Designing a minibinder against a protein adenylyltransferase

The surface this minibinder covers belongs to a protein adenylyltransferase from Gammaproteobacteria. It combines a loop with exposed backbone, helices bearing acidic and basic side chains, and a neighbouring stretch of aromatic residues and glycines.

Target sequence: MASNLIEYAEPPYDLQYLKSIHAQLFGDLYDWAGKLRQIDISKGDTRFCNFSRIEIETNKLLKPLQEKKYFQGLAPQQLIPQLADLYCELNVIHPFREGNGRTQRIFFEHLIAHCGYGIDWSRIDSQQQWIQANIEGFYGNLNPLIKIFEICFIQNT

Starting binder, 64 residues: MDIEEFLEYLDEEDLEIARKLIEIARSGEKVSREEFRERLKQLNKKYGFPSLMYRILKEFRKNR

The predicted pose of the binder on its target:
């Protein structure tokens, strides 16, 4: 019943696009699929964005991508650090009650495909490496996440 | 995203703390990384502005 087939679509890659991915992924599982959380959440001692500000902060984050033409034209050396930064910026907001990681990874698959590249998350060596890279990113150290993006990135095959 | 926007929502005492933390991050002043991070986490626990914390921490690491 649930489908993991999420079709790539034309821009804009904005908050509505992100919510659409979540709705498609989780529509059979959650009544609130595709809807921003209305509660505050934390992971450990890490508090995510105040729920009343999620829409504002996410729009501020994603609307400028249109002016940047969604990173089109950047070589991977310049692209990957900006993708990692955007990934962390969105991750600290954490817009949904559950399913943020999977939703976000698909959003980035589509953004990267729009640039003419690809990303293969199965190249991540371990879940622990992924978790640690995201923790380091949350505290401002993007280097582990950049390295994972480099490993997973697909240019020409 | 403008760090200064978040400052408008802070209580007076917390605003002074946040301004000091931003100055330290930008100046390259030597401080305990662990203490710096902990002060930001306490501020974030109260307000739920993790984007502010993330950007200050990026600046801190960039200047070191």
């Amino acid at each position: 019943m649930a489908s993991n087939l999420i079709e790539y679509a034309e821009p804009p890659y904005d908050l509505q696009y992100l919510k659409s991915i979540h709705a498609q992924l989780f529509g059979d599982l959650y009544d609130w699929a595709g809807k921003l959380r209305q509660i505050d959440i934390s992971k450990g001692d890490t508090r995510f964005c105040n729920f009343s500000r999620i829409e504002i902060e996410t729009n501020k984050l994603l609307k400028p991508l249109q002016e940047k033409k969604y990173f089109q034209g950047l070589a991977p050396q310049q692209l990957i650090p900006q993708l990692a930064d955007l990934y962390c910026e969105l991750n600290v907001i954490h817009p949904f009650r559950e399913g943020n990681g999977r939703t976000q990874r698909i959003f980035f698959e589509h953004l990267i495909a729009h640039c003419g590249y690809g990303i293969d998350w199965s190249r991540i060596d371990s879940q622990q490496q992924w978790i640690q890279a995201n923790i380091e990113g949350f505290y401002g150290n993007l280097n582990p996440l950049i390295k994972i993006f480099e490993i997973c990135f697909i240019q020409n095959t | 995203m403008d760090i200064e926007e978040f400052l408008e929502y802070l209580d007076e005492e917390d605003l002074e703390i946040a301004r000091k933390l931003i100055e330290i991050a930008r100046s390259g002043e030597k401080v305990s990384r662990e203490e710096f991070r902990e002060r930001l986490k306490q501020l974030n626990k109260k307000y739920g502005f993790p984007s502010l914390m993330y950007r200050i921490l990026k600046e801190f690491r960039k200047n070191r």

At the start, the binder's helix 1 lies by target Glu57 and Lys60. The end of helix 3 and the following loop meet the target loop around Arg47, while helix 4 covers target Asp85, Glu89, Val92 and the stretch from Gly137 to Asn141.

All structures and binding outcomes here are computed predictions, and none is measured experimentally. Each trial makes one substitution in the template, meaning the best binder so far, and is compared with it.

Q: What does p.Arg55Lys, in helix 4, do?

A: Predicted binding is reduced, and the template keeps arginine. Both side chains form a salt bridge with target Glu89, although with lysine, binder Tyr54 loses its contact with target Gly140. Charge alone seems insufficient here, perhaps because arginine's longer reach and broad guanidinium group suit the carboxylate better.

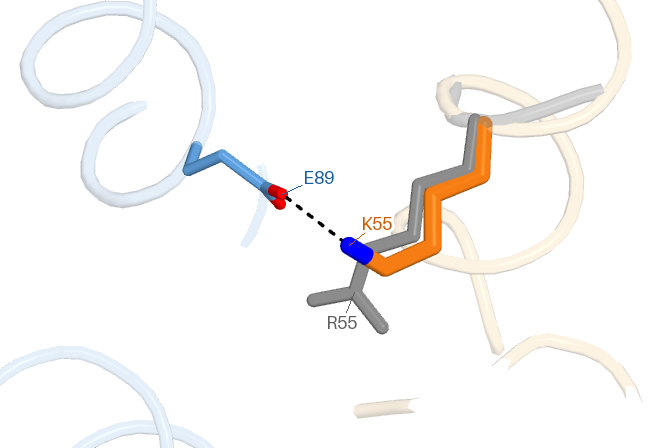
The p.Arg55Lys substitution beside target Glu89, with the old side chain gray, the new one orange and target residues blue. The close-ups each come from a single predicted structure, whose polar contacts are dashed; the description keeps to bonds found in a majority of the models.

Q: How does p.Gly48Asp, in the loop between helices 3 and 4, fare?

A: Predicted binding is greatly reduced, so glycine stays. Its backbone hydrogen-bonds to the backbone of target Asn50, whereas the variant cannot be placed reliably on the target. Such a close approach of two backbones may need glycine's small size or its unusual freedom to turn.

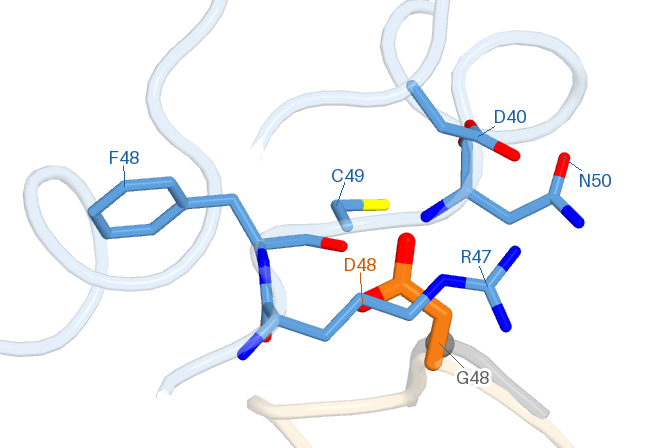
The p.Gly48Asp variant laid onto the template's pose, near target Arg47, Phe48, Cys49 and Asn50.

Q: What follows from p.Phe49Lys, in the same loop?

A: It sharply reduces predicted binding and is dropped. Binder Phe49 rests against target Arg53, and with lysine no dependable binding arrangement emerges. An aromatic ring is a good partner for arginine, while a second positive charge would probably repel it.

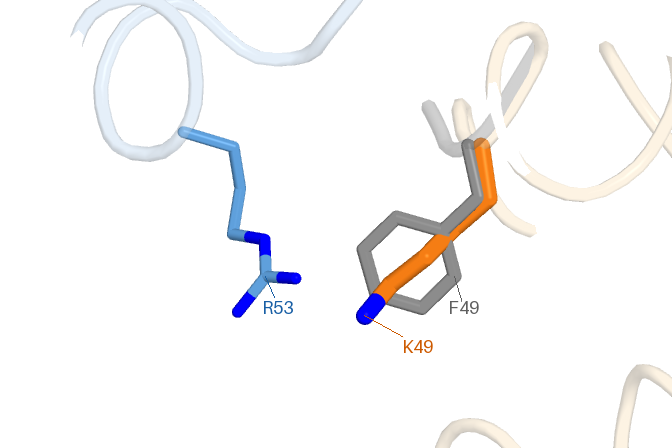
A close view of p.Phe49Lys with target Arg53.

Q: What is the effect of p.Tyr9Gly, in helix 1?

A: Predicted binding is reduced, and tyrosine is retained. Binder Tyr9 only grazes target Arg53, and glycine makes no lasting contact, though binder Glu5 gains a backbone hydrogen bond to target Lys60. The lost contact is small, so glycine's tendency to loosen helices may also contribute.

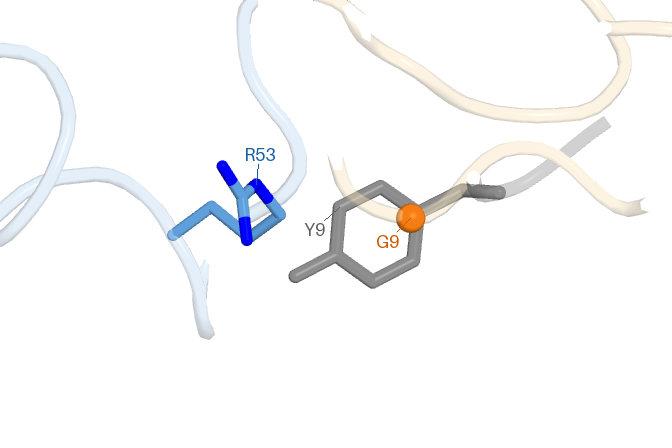
The site of p.Tyr9Gly, with target Arg53.

Q: What happens with p.Glu5Lys, a charge reversal in helix 1?

A: Predicted binding is greatly reduced, and the template stands. Binder Glu5 sits near the like charge of target Glu57 but forms a salt bridge with target Lys60, which the new lysine merely brushes. Nearby, binder Phe6 leaves target Glu57, binder Phe49 shifts from target Arg53 to Glu57, and binder Tyr9 gains a hydrogen bond to Arg53. The salt bridge apparently matters more than relief from the neighbouring acid.

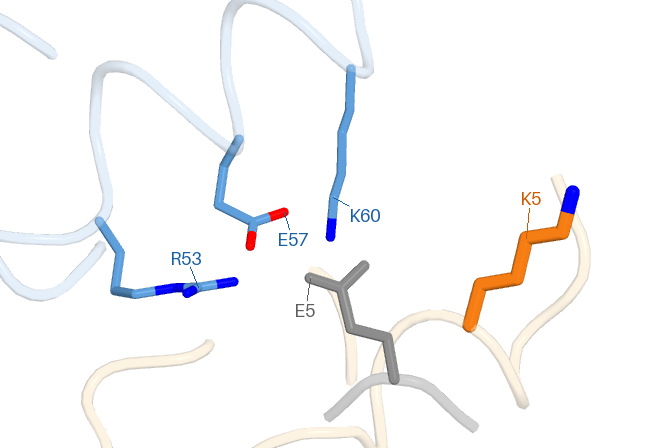
Target Arg53, Glu57 and Lys60 around p.Glu5Lys.

Q: How does p.Arg61Leu, late in helix 4, fare?

A: Predicted binding is improved, and this variant becomes the template. Arginine lies against target Asn141, while leucine touches both Gly140 and Asn141. Binder Met53 also gains contact with target Tyr139, although binder Met1 loses target Lys60. A compact nonpolar side chain plausibly fits well against the backbone that the target's glycine leaves exposed.

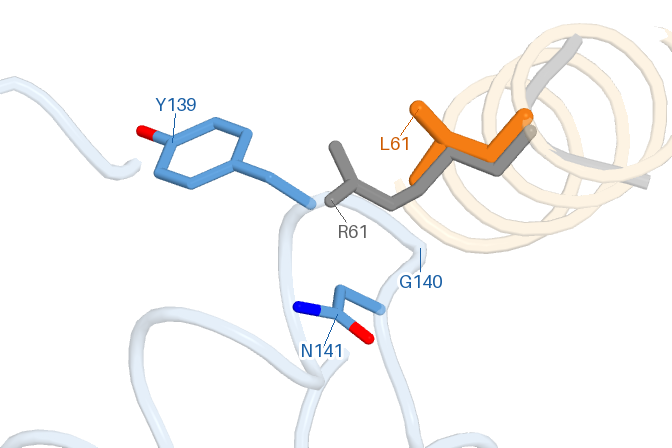
The p.Arg61Leu substitution with target Tyr139, Gly140 and Asn141.

Q: What does p.Pro50Ala, at the start of helix 4, do?

A: It greatly reduces predicted binding, so proline remains. The proline ring nestles among target Phe48, Cys49 and Val92, and the alanine variant has no convincing placement. Alanine probably fills this hydrophobic spot less well, and it lacks the rigidity with which proline can begin a helix.

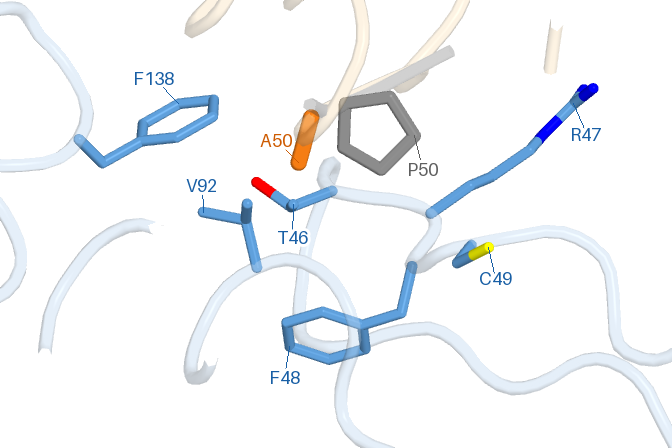
The site of p.Pro50Ala, including target Phe48, Cys49, Val92 and Phe138.

Q: What about p.Ser51Pro, one residue further into helix 4?

A: Predicted binding is reduced, and serine stays. Serine lightly touches target Glu57, Glu89, Val92 and Ile93. Proline settles against Val92, as binder Tyr54 also does in this variant. The added packing does not explain the result, but losing a small polar group near two acids might.

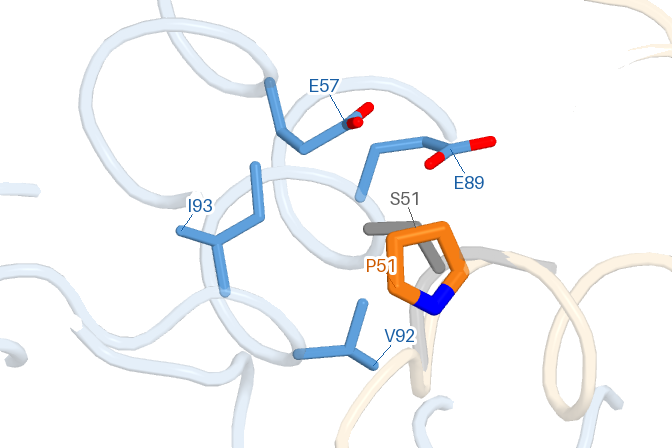
The p.Ser51Pro substitution among target Glu57, Glu89, Val92 and Ile93.

Q: How does p.Arg55Lys behave in the template that carries Leu61?

A: Here predicted binding is greatly reduced, and arginine is kept. Its salt bridge with target Glu89 dwindles to a faint contact with lysine, while binder Pro50 gains contact with target Phe138. Both trials of this substitution suggest that arginine engages the acid more effectively.

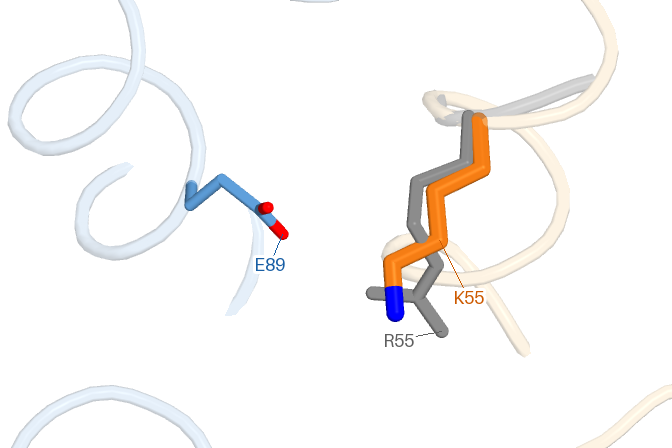
A close view of p.Arg55Lys with target Glu89.

Q: What comes of p.Tyr54Arg, in helix 4?

A: The result is a large reduction in predicted binding, so tyrosine remains. It hydrogen-bonds to target Asp85 and lies against Cys88, Glu89, Gly137, Gly140 and Leu142. Arginine instead forms salt bridges with target Asp85 and Glu89, contacts Phe138 and hydrogen-bonds to the Gly137 backbone. Meanwhile binder Arg55 loses its bridge to Glu89, and binder Leu61 loses target Asn141. The new charge pairs seem a poor exchange for the ring's broad fit, and may compete with Arg55.

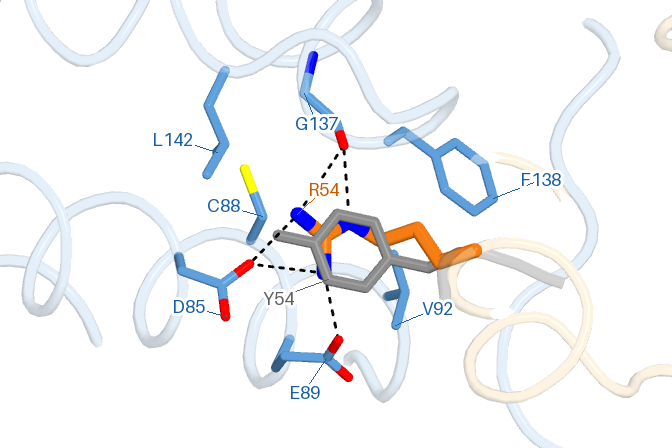
The site of p.Tyr54Arg, including target Asp85, Cys88, Glu89, Gly137 and Phe138.

Q: What is the effect of p.Asn44Arg, in helix 3?

A: Predicted binding is strongly reduced, and the substitution is discarded. Asparagine hydrogen-bonds to the backbone of target Arg47, whereas the variant's position on the target is uncertain. Arginine may be too long for that bond, and would bring positive charge near a basic residue.

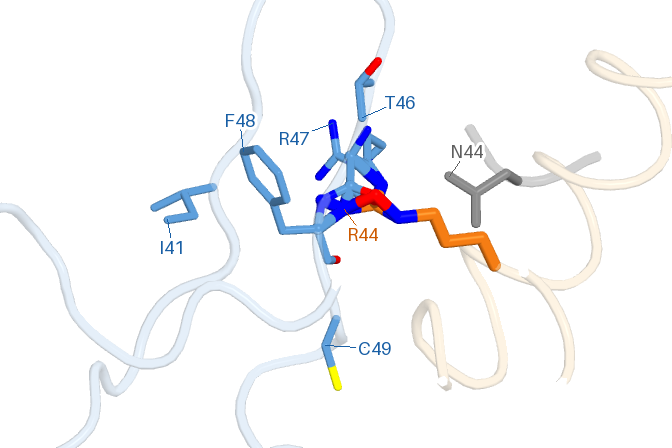
The p.Asn44Arg substitution near target Thr46, Arg47, Phe48 and Cys49.

Q: How does p.Ser51Gly, early in helix 4, turn out?

A: It reduces predicted binding and is not kept. Of serine's light contacts, glycine retains target Glu89 and Val92 but loses Glu57 and Ile93. Binder Pro50 gains packing with target Phe138, and binder Arg55 with target Glu89. Glycine and proline both remove the hydroxyl and alter backbone flexibility, either of which could account for their cost.

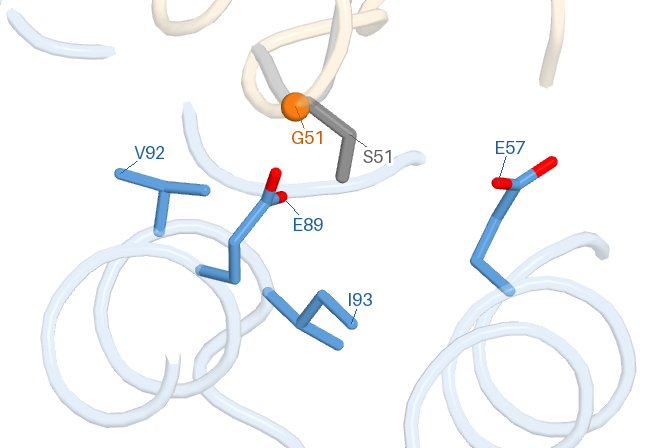
Target Glu57, Glu89, Val92 and Ile93 around p.Ser51Gly.

Q: What does p.Met1Ser, at the binder's amino terminus, do?

A: Predicted binding is essentially unchanged, and the template keeps methionine. In this template Met1 leans on target Arg53 and makes a backbone hydrogen bond to target Glu57. Serine holds no steady contact, but binder Tyr9 gains packing against Arg53. The terminal contacts appear dispensable or easily replaced.

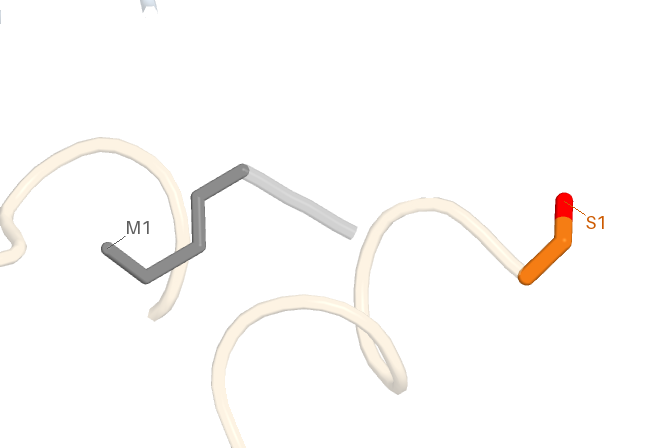
The p.Met1Ser substitution, with the old binder laid onto the new pose and no target residue near enough to draw.

Q: What happens with p.Glu5Tyr, in helix 1?

A: Predicted binding is greatly reduced, so glutamate stays. In the current template it forms salt bridges with both target Arg53 and Lys60, while the tyrosine variant finds no reliable pose. A bulky neutral ring presumably cannot stand in for the acid between these basic residues.

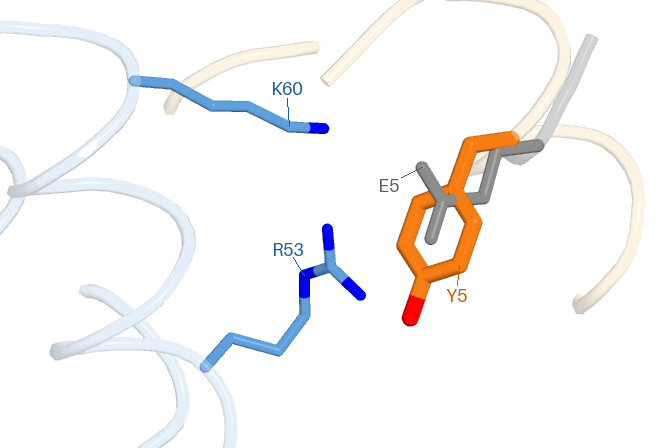
The p.Glu5Tyr variant laid onto the template's pose, with target Arg53 and Lys60.

Q: And p.Glu5Thr, which puts a small polar residue there?

A: This too greatly reduces predicted binding and is set aside. The bridges to target Arg53 and Lys60 disappear, and threonine forms no persistent contact. Since basic, aromatic and small polar replacements all do poorly, the missing negative charge is the likeliest common cause.

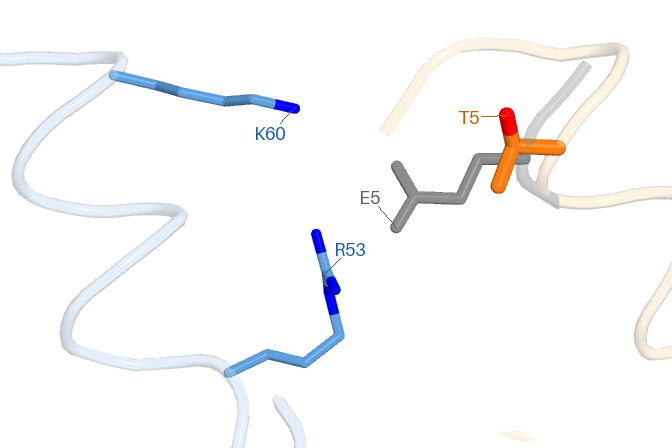
A close view of p.Glu5Thr with target Arg53 and Lys60.

Q: What follows from p.Lys46Tyr, at the end of helix 3?

A: Predicted binding is sharply reduced, and lysine remains. Binder Lys46 hydrogen-bonds through its backbone to target Arg47, and the variant cannot be positioned with confidence. Tyrosine has the same backbone atoms, so that contact alone does not explain the loss.

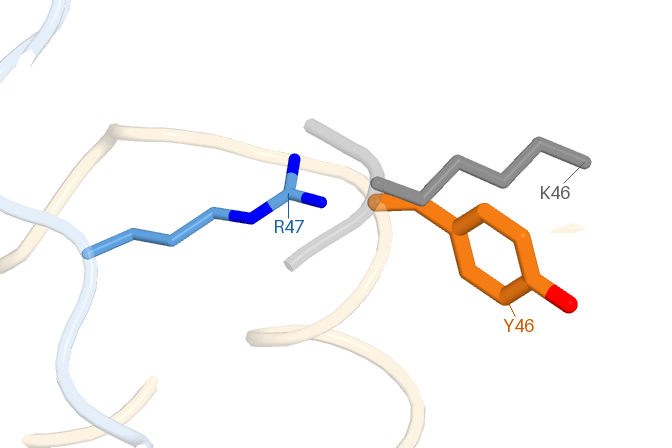
The p.Lys46Tyr variant laid onto the template's pose, beside target Arg47.

Q: What is the effect of p.Phe6Tyr, in helix 1?

A: It improves predicted binding and joins Leu61 in a new template. Phe6 touches target Glu57 in the starting design but has no stable contact once Leu61 is present. Tyrosine both rests against Glu57 and hydrogen-bonds to it, while binder Met1 and Tyr9 gain contact with target Lys60 and Arg53, respectively. The added hydroxyl likely helps seat helix 1 on the target.

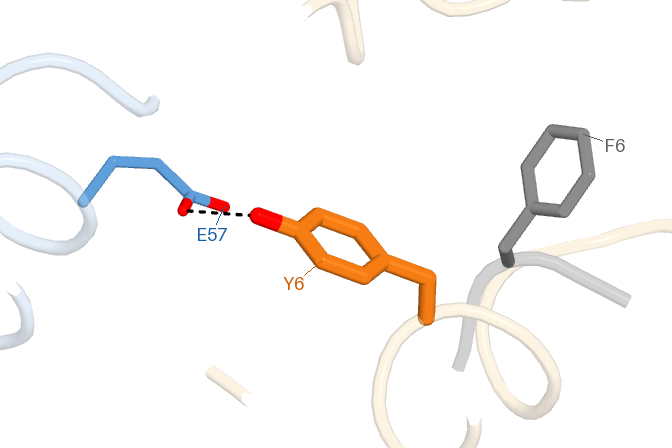
The p.Phe6Tyr substitution beside target Glu57.

Q: How does p.Ser51Pro fare with Tyr6 in the template?

A: Predicted binding is greatly reduced, and serine is retained. As before, light contacts with target Glu57, Glu89, Val92 and Ile93 give way to packing against Val92 alone. This fits a preference for serine, though the contacts do not show why the penalty is larger here.

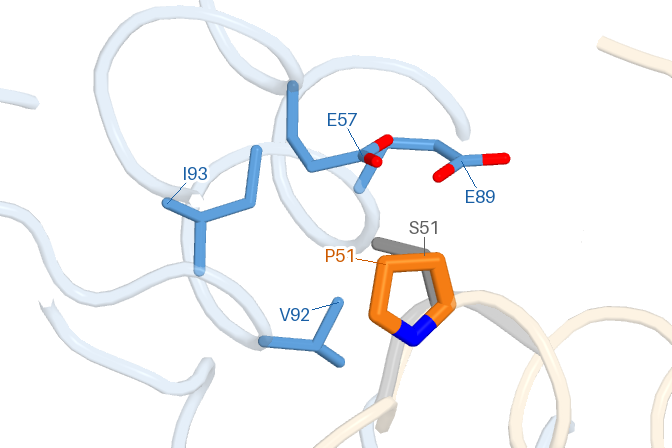
The site of p.Ser51Pro, with target Glu57, Glu89, Val92 and Ile93.

Q: What does p.Tyr9His, in helix 1, do?

A: Predicted binding is reduced, so the template keeps tyrosine. Both rings lie against target Arg53, and histidine even adds a hydrogen bond to it. Together with the glycine result, this suggests that a large aromatic face is worth more here than an extra polar bond.

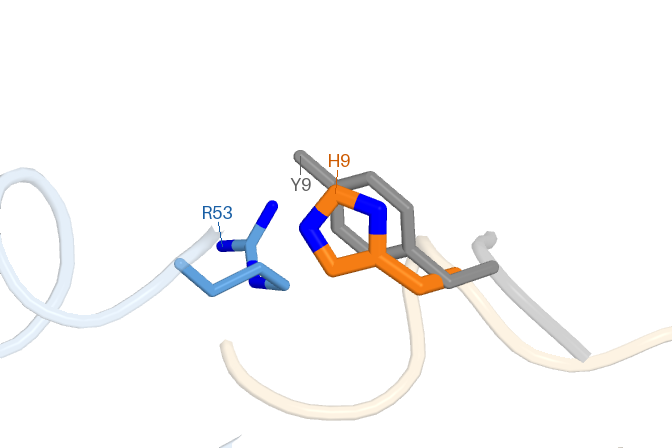
A close view of p.Tyr9His with target Arg53.

The best design overall is p.Phe6Tyr/p.Arg61Leu. Its predicted binding is greatly improved over the start, and its interface is modelled with confidence.

Final sequence: MDIEEYLEYLDEEDLEIARKLIEIARSGEKVSREEFRERLKQLNKKYGFPSLMYRILKEFLKNR

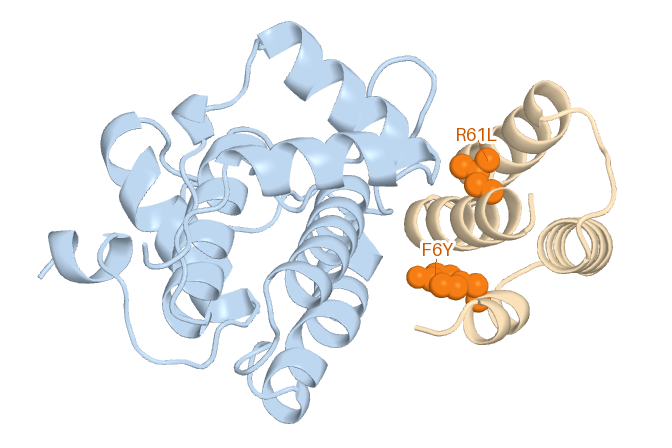
The whole final complex, with the target pale blue, the binder pale orange and the side chains of p.Phe6Tyr/p.Arg61Leu as orange spheres.

For this target, the predictions favor a helix 4 with proline at 50 against target Phe48, Cys49 and Val92, serine at 51, tyrosine at 54 reaching target Asp85, arginine at 55 paired with target Glu89, and leucine at 61 over target Gly140 and Asn141. Along the target loop from Arg47 to Asn50, they favor keeping binder Asn44, Lys46 and Gly48, whose hydrogen bonds all involve backbone atoms. Facing the target's charged helix, they favor an acid at binder position 5 for Lys60, tyrosine at 6 for Glu57, and large aromatic rings at 9 and 49 for Arg53. Binder position 1 appears to matter little.

The predictions disfavor removing the charge at position 5, putting larger side chains at 44, 46 or 48, exchanging the interface rings for small or basic residues, and placing proline or glycine at 51. Even lysine for arginine at 55 reduces predicted binding, and a new salt bridge or hydrogen bond need not make up for the fit it displaces.